Side-chain mutations in a minibinder against a polyketide cyclase/dehydrase

The target is a polyketide cyclase/dehydrase from Mycobacteriales.

Target sequence: MIEMQQTVSTEASAVAVFDYLSDFTNAEQWDPNAVAVKTLSGDGRVGTRYRVESKFAGRTTTLDYELTDVEPHSLIRLRGEKKSITAVDTITVVEVGDRTEVTYAVAFDFHGALGLLEPLLRLAVRRLFTDGAEGLSRELSRLTH

Starting binder sequence: GDEERREGVRRVVDRAEASVYRRSSSPAVRAFARAAADYLRRVVGTPEFDPQDDELVGMVASAAPEILDLFAGMTPEQARRDLARIERAIRQ

Predicted complex (target, then binder):
Amino acid sequence: MIEMQQTVSTEASAVAVFDYLSDFTNAEQWDPNAVAVKTLSGDGRVGTRYRVESKFAGRTTTLDYELTDVEPHSLIRLRGEKKSITAVDTITVVEVGDRTEVTYAVAFDFHGALGLLEPLLRLAVRRLFTDGAEGLSRELSRLTH
Amino acid sequence: GDEERREGVRRVVDRAEASVYRRSSSPAVRAFARAAADYLRRVVGTPEFDPQDDELVGMVASAAPEILDLFAGMTPEQARRDLARIERAIRQ
Repeated sequence: MIEMQQTVSTEASAVAVFDYLSDFTNAEQWDPNAVAVKTLSGDGRVGTRYRVESKFAGRTTTLDYELTDVEPHSLIRLRGEKKSITAVDTITVVEVGDRTEVTYAVAFDFHGALGLLEPLLRLAVRRLFTDGAEGLSRELSRLTH
Repeated sequence: GDEERREGVRRVVDRAEASVYRRSSSPAVRAFARAAADYLRRVVGTPEFDPQDDELVGMVASAAPEILDLFAGMTPEQARRDLARIERAIRQ
């Protein structure tokens, strides 16, 4: 299993940040590796499903996510699953003084044969995740302007 | 046969590594590419790699060039850090 998280900080309010991030199609804006994020079904409540097309190692991969948990202004969790991959994305939003801290955590479980590649997959995921965190910090700073 | 399938995947890994060498003259990037390619070749040679498992063979063959291609764009500093992680993972 590969687990990673990063925390970014912004002057934007927790409400503004949460509203922006809770529409997961906005990941097209902040994640440089997201080619497309489309709503498949639902209205943004738990059970909403999204199709995420991501650049990975020079090609596009697709994973469908379901919104599994929503705590207003505080937490969003999505779960994506294919035969060989389970992915859980957890976004938490916390006010700390005059700033809002956003923690984006991912957990990837590579089943069966992909487990043989986990050491290399960990490094590839870390690079993509670092790019995503930088994009997130940039887009959230624009919410304050 | 089994050995033909393993050799086919090894050739994909070889071509991917050579591509990194053509696109980067950085010693750190090249060292990283060799370590990653060596790991993939070792995986292909293990008993756990079933050459008759089409899903496994297909995933290794398609993932190898993509993983190595991602690393061709890294900076020398990133390559040095990631090489240390690969070497640690190989030892465990």

All structures and outcomes here are computed predictions, with no experimental confirmation.

Trial 1. Adding L70V to the binder should leave predicted binding about the same. In the binder's third helix, Leu70 lies against target Ala57 and Ala124, and its backbone hydrogen-bonds to target Arg127. The shorter valine keeps that bond and the Ala124 contact, exchanging Ala57 for packing against target Phe56, Arg127 and Leu128. The new neighbours bring no advantage, and leucine stays.

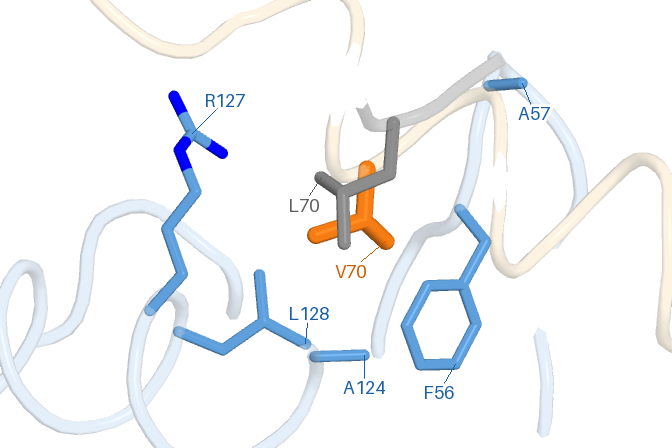
L70V beside target Phe56, Ala57, Ala124, Arg127 and Leu128, with the old side chain gray, the new one orange and target residues blue. Dashes in these pictures mark polar contacts in a single prediction; the text goes by what most predictions agree on, which may be fewer bonds.

Trial 2. With S62Y in place, the binder is predicted to roughly match the best design so far. Binder Ser62, also in the third helix, only grazes target Arg59, whereas the larger tyrosine rests against it. Binder Glu55 gains a hydrogen bond to target Ser84, while binder Leu70 loses target Ala124. The mutation is not kept.

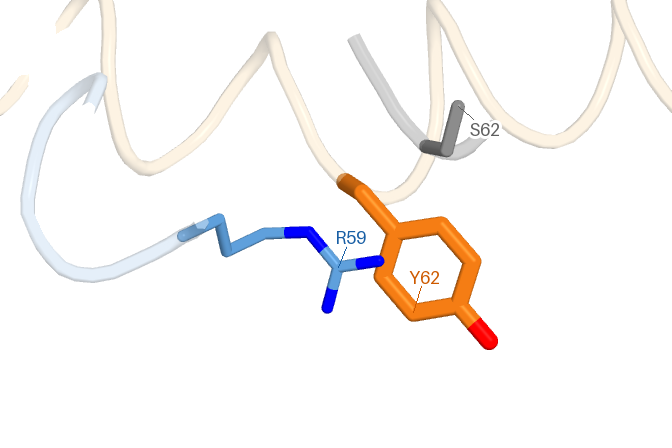
S62Y beside target Arg59.

Trial 3. Against the target, S62K/R85M makes for an essentially unchanged binder in the prediction. In the binder's fourth helix, methionine replaces a positive charge near target Arg126 and packs against both that residue and target Leu123. Binder Lys62 finds no lasting partner, and binder Leu70 loses its backbone hydrogen bond. Any relief of charge repulsion seems small or offset, and neither mutation is retained.

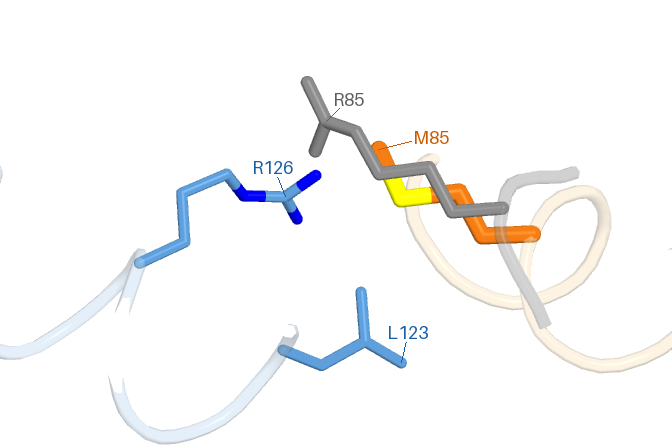
R85M beside target Leu123 and Arg126.

Trial 4. For binding to the target, L70M is predicted to be neutral. The flexible methionine lies against target Ala124 and Arg127, giving up leucine's contact with target Ala57 and the backbone hydrogen bond. Three differently shaped hydrophobic residues perform alike here, which suggests a loosely confined position. Leucine again stays.

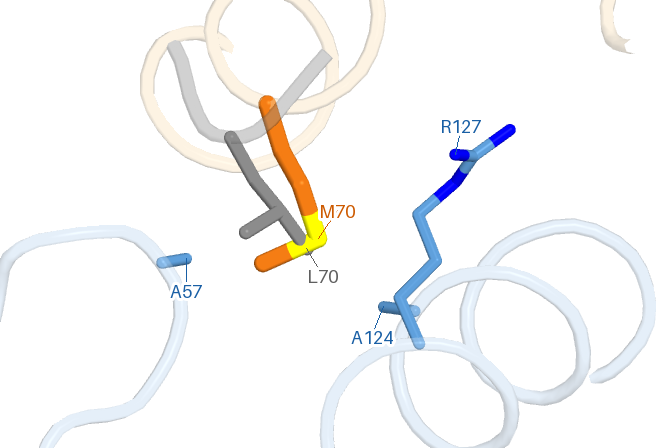
L70M beside target Ala57, Ala124 and Arg127.

Trial 5. Carrying E48F/D82V, the binder is expected to attach with about equal firmness. In a binder loop, phenylalanine settles against target Leu116, which Glu48 hardly reaches. In the fourth helix, valine meets target Leu123 as binder Asp82 does. Among other shifts, binder Glu55 gains a salt bridge to target Lys82 and binder Phe32 loses target Leu123. The added hydrophobic surface yields no net benefit and is not kept.

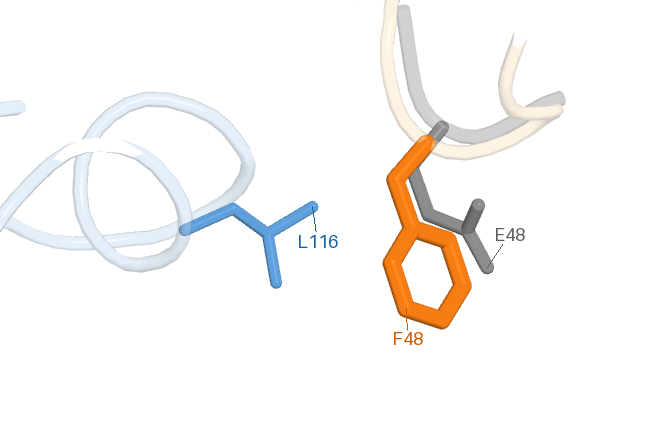
E48F beside target Leu116, with the old binder laid onto the new pose.

Trial 6. With G73Q, predicted binding is essentially unaffected. Gly73, in the binder's third helix, sits at the limit of contact with target Arg127, and glutamine makes no consistent contact despite its length. Binder Leu70 loses its backbone hydrogen bond and binder Asp82 leaves target Leu123, apparently at little cost. The starting design remains the best so far.

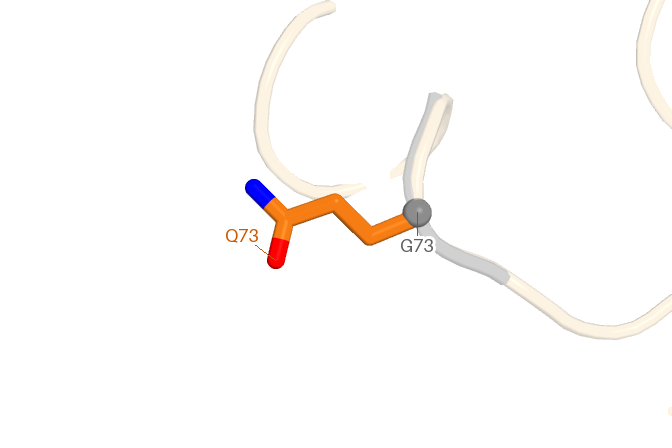
G73Q, with no target residue close enough to be drawn.

Trial 7. Adding V43W/L56M should make predicted binding weaker. Val43, in the binder's second helix, contacts target Leu116, and Leu56, in its third, contacts target Ala113. The variant cannot be placed reliably on the target, so its contacts are unknown. Tryptophan may be too bulky for a valine site, but its effect cannot be separated from methionine's. Both are dropped.

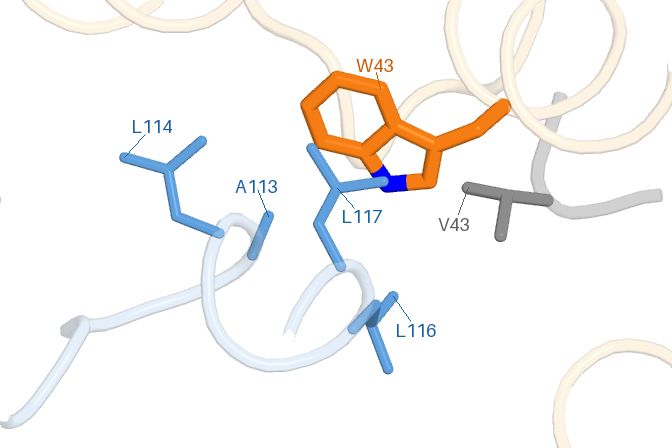
V43W beside target Ala113, Leu114, Leu116 and Leu117.

Trial 8. With L40F in place, the binder is predicted to outperform the best design so far. Leu40, in the binder's second helix, touches only target Leu120, while phenylalanine spans target Leu117 and Leu120. Binder Tyr39, Glu48 and Leu56 gain contacts with target Leu117, Ala113 and Leu114, respectively, although binder Leu70 and Asp82 lose some of theirs. The broad ring probably covers this leucine-rich surface more fully. L40F is carried forward.

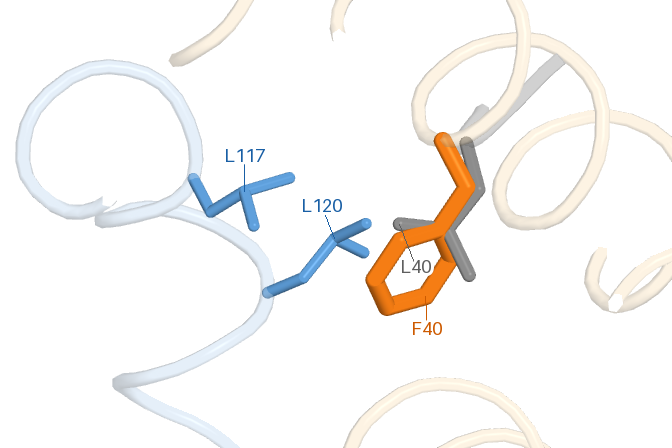
L40F beside target Leu117 and Leu120.

Trial 9. Against the target, Y39H makes for a far better binder in the prediction. In the binder's second helix, histidine preserves tyrosine's hydrogen bond to the backbone of target Leu116 and its contact with Leu120, but no longer packs against Leu116 or Leu117. Binder Val43 and Phe49 now reach target Ala113, and binder Asp53 forms a salt bridge with target Lys83, while binder Phe32 loses target Leu123. The smaller ring may let the neighbouring surfaces settle together while still satisfying the backbone's polar group. Y39H is carried forward with L40F.

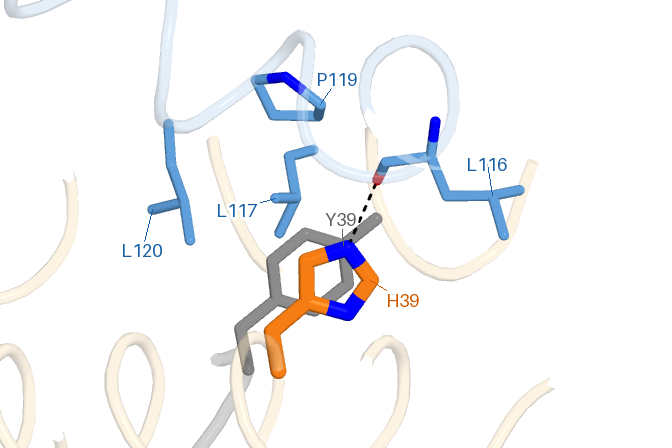
Y39H beside target Leu116, Leu117, Pro119 and Leu120.

Trial 10. For binding to the target, the reversion F40L is predicted to be strongly detrimental. Leucine now touches target Leu117 and Leu120, as phenylalanine does, but binder Ile67 loses target Leu121 and Ala124, while binder Phe32 regains target Leu123. Having the same neighbours need not mean fitting them equally well, and the ring may also help seat the binder's third helix. Phe40 stays.

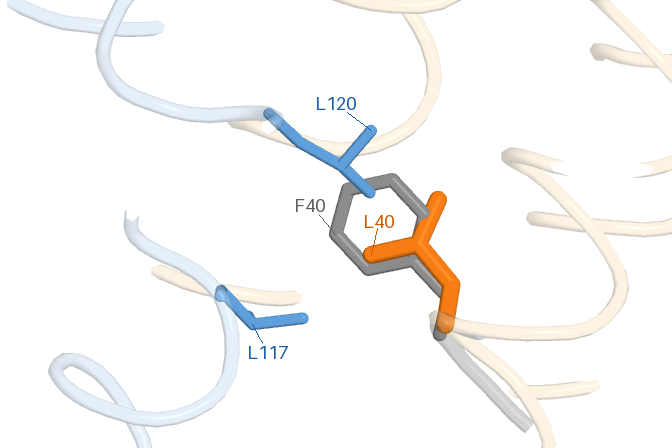
F40L beside target Leu117 and Leu120.

Trial 11. Carrying E55V/L56F, the binder is expected to attach much less firmly. In its third helix, Glu55 forms a salt bridge with target Lys82, and Leu56 fits against target Ala113 and Leu114. No dependable arrangement of the complex emerges for the variant. Valine cannot make the salt bridge and phenylalanine may crowd the leucine site, so either or both could be responsible. Neither is kept.

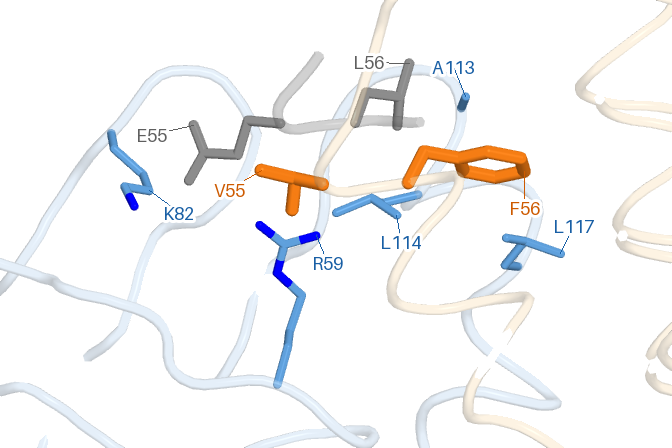
E55V/L56F near target Arg59, Lys82, Ala113, Leu114 and Leu117, with the variant laid onto the earlier design's pose.

Trial 12. As for S62A/F71M, predicted binding is little affected. In the best design so far, binder Ser62 hydrogen-bonds to the backbone of target Ala57. Alanine lacks the hydroxyl for this but still lies against target Gly58 and Arg59. Farther along the third helix, methionine only brushes target Leu123, where binder Phe71 makes fuller contact. Neither the hydroxyl nor the ring appears essential, and the pair is not retained.

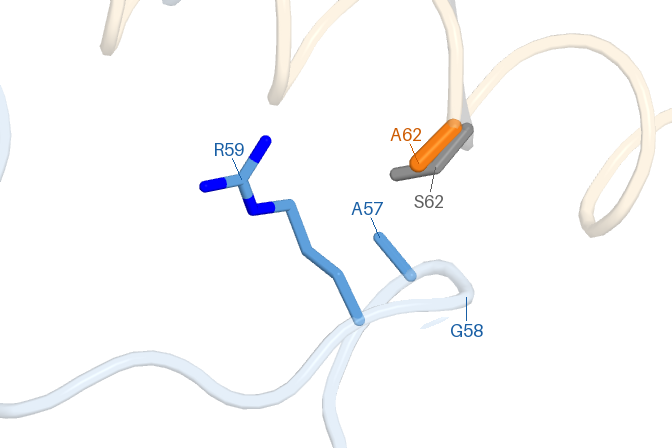
S62A beside target Ala57, Gly58 and Arg59.

Trial 13. Adding A36L should weaken predicted binding. At this position in the binder's second helix, alanine and leucine both touch target Leu120, so the contacts do not explain the decline. The space may simply suit a methyl group better than a large branched side chain. Ala36 stays.

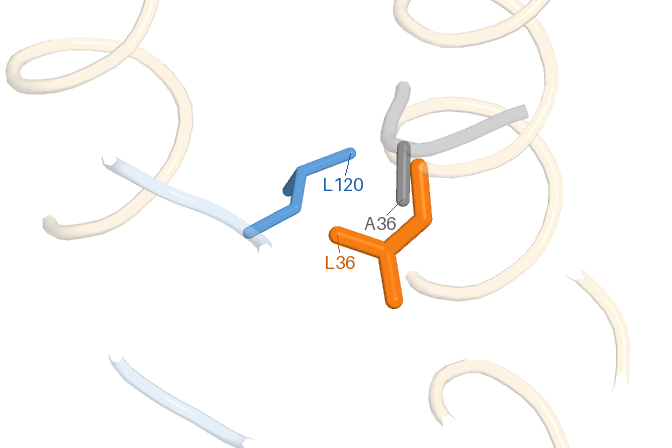
A36L beside target Leu120.

Trial 14. With L70Q in place, the binder is predicted to perform about as well as the best design so far. Binder Leu70 now rests on target Leu123 and Arg127, and polar glutamine scarcely reaches either. Together with the valine and methionine variants, this suggests that packing here contributes little. The mutation is not kept.

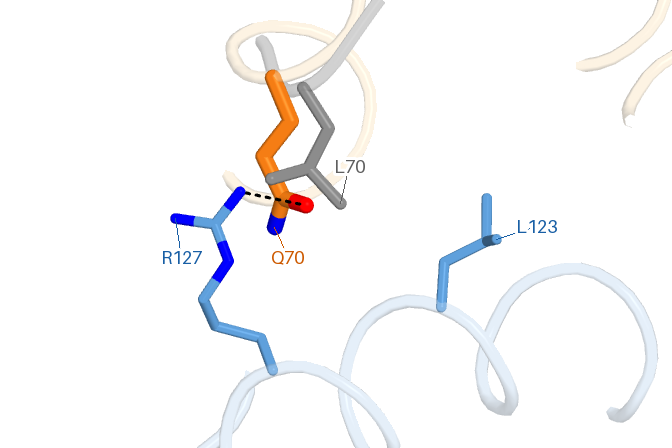
L70Q beside target Leu123 and Arg127.

Trial 15. Against the target, I67T makes for a worse binder in the prediction. From the binder's third helix, Ile67 nestles among target Leu120, Leu121, Leu123 and Ala124, of which threonine retains only Leu120. Threonine is similarly branched but shorter and polar, so it probably leaves this hydrophobic patch poorly covered. Ile67 stays.

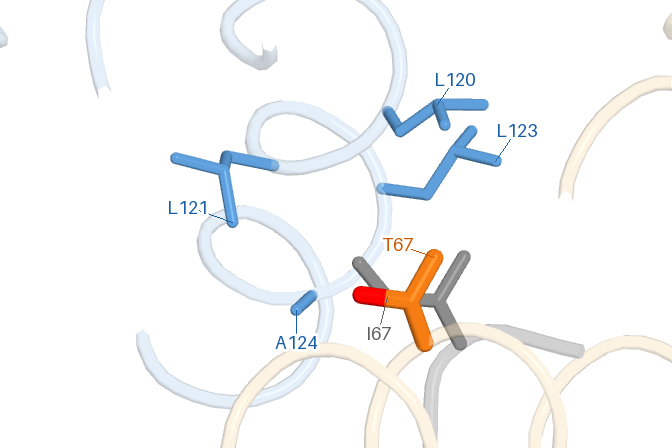
I67T beside target Leu120, Leu121, Leu123 and Ala124.

Trial 16. For binding to the target, F40I/V43A is predicted to be highly detrimental. Binder Ile40 still meets target Leu117 and Leu120, while binder Ala43 keeps target Leu116 and Leu117 but loses Ala113. Binder Glu48 also parts from target Leu116, and binder Gly58 and Met59 lose their respective hydrogen bond and packing with target Arg59. Two smaller side chains may underfill the interface. That agrees with F40L, though the individual effects are not isolated. Both are dropped.

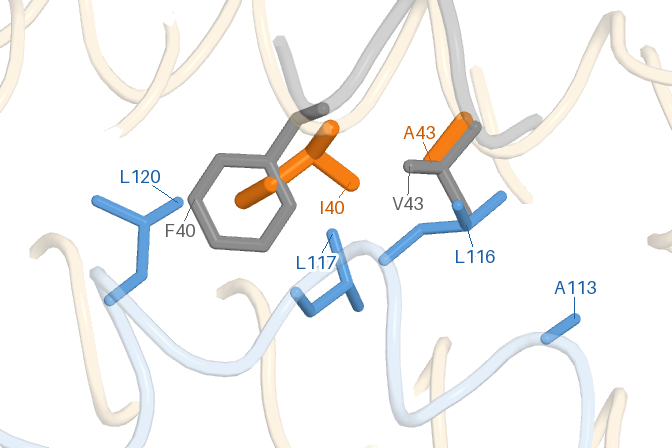
F40I/V43A beside target Ala113, Leu116, Leu117 and Leu120.

Trial 17. Carrying I86F, the binder is expected to attach about as firmly as before. In its fourth helix, either residue contacts target Pro119 and Leu120. Binder Ile90 gains target Pro119, but binder Ala36 loses target Leu120 and binder Gly58 its backbone hydrogen bond to target Arg59. The ring seems to be accommodated without improving the fit, and Ile86 stays.

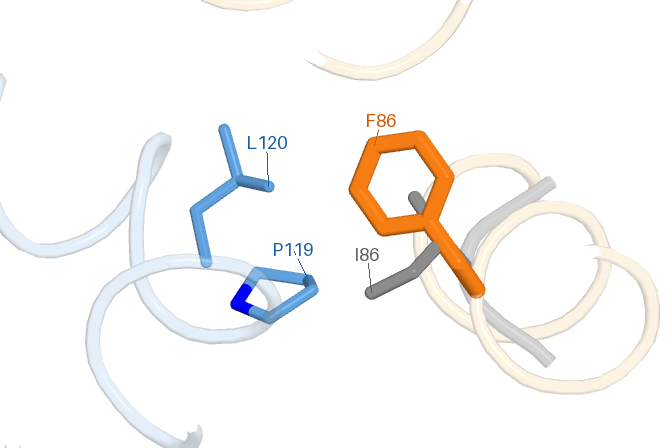
I86F beside target Pro119 and Leu120.

Trial 18. With E66Y/F71I, predicted binding improves. In the binder's third helix, tyrosine gives up Glu66's salt bridge to target Arg127, keeps target Ala57 and Gly58, and adds target Ala124. Binder Ile71 makes only marginal contact with target Leu123, which binder Phe32 and Met74 now reach. Binder Ile67 and Leu70 lose target Ala124 and Arg127, respectively. The tyrosine ring may usefully span these small target residues, or replacing Phe71 may permit better packing around Leu123. Neither mutation is tested alone, and both are carried forward.

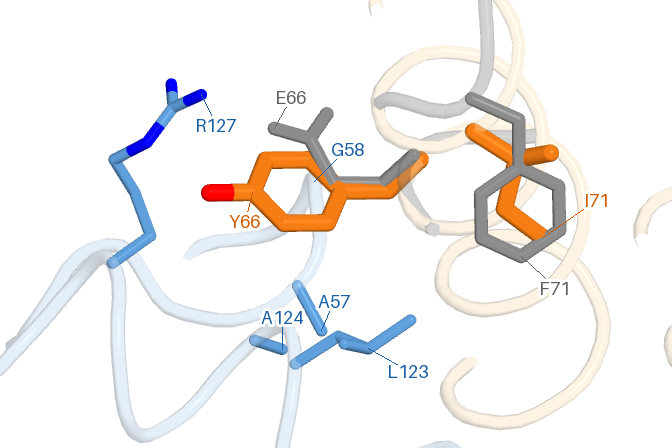
E66Y/F71I beside target Ala57, Gly58, Leu123, Ala124 and Arg127.

The best design overall carries Y39H/L40F/E66Y/F71I. It is predicted to bind far better than the starting design, and its interface is modelled with confidence.

Final binder sequence: GDEERREGVRRVVDRAEASVYRRSSSPAVRAFARAAADHFRRVVGTPEFDPQDDELVGMVASAAPYILDLIAGMTPEQARRDLARIERAIRQ

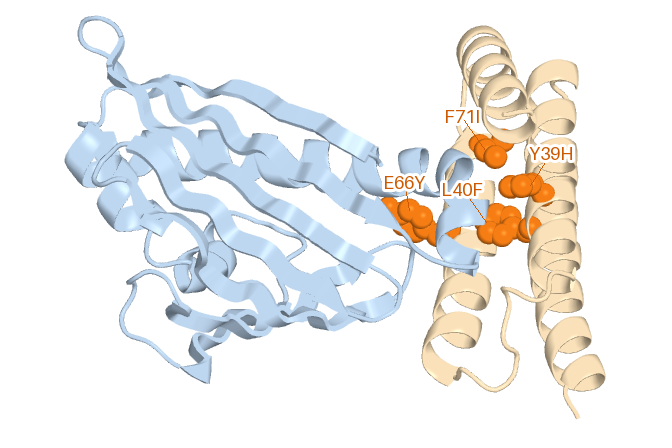
The whole final complex, with the target pale blue, the binder pale orange and the side chains of Y39H/L40F/E66Y/F71I as orange spheres.

The predictions favor a binder that closely covers the target's hydrophobic helical surface from Ala113 to Ala124, especially Leu116, Leu117 and Leu120. The clearest preferences on the binder are histidine over tyrosine at position 39, hydrogen-bonded to the target backbone, aromatic phenylalanine over leucine at 40, small alanine over leucine at 36, and hydrophobic isoleucine over threonine at 67. Binder Tyr66 and Ile71 are favored as a pair. Paired mutations also support keeping the medium-sized hydrophobic Val43 and Leu56 and the acidic Glu55. In the final model, binder Glu55 and Asp53 form salt bridges with target Lys82 and Lys83, respectively.

The predictions disfavor enlarging binder position 36, removing the ring at 40, placing a short polar residue at 67, or making the bulkier combinations V43W/L56M and E55V/L56F. Binder positions 48, 62, 70, 73, 82, 85 and 86 tolerate the replacements tried without gaining from them. Against this target, a suitable side-chain size at the central positions appears to matter more than additional contact around them.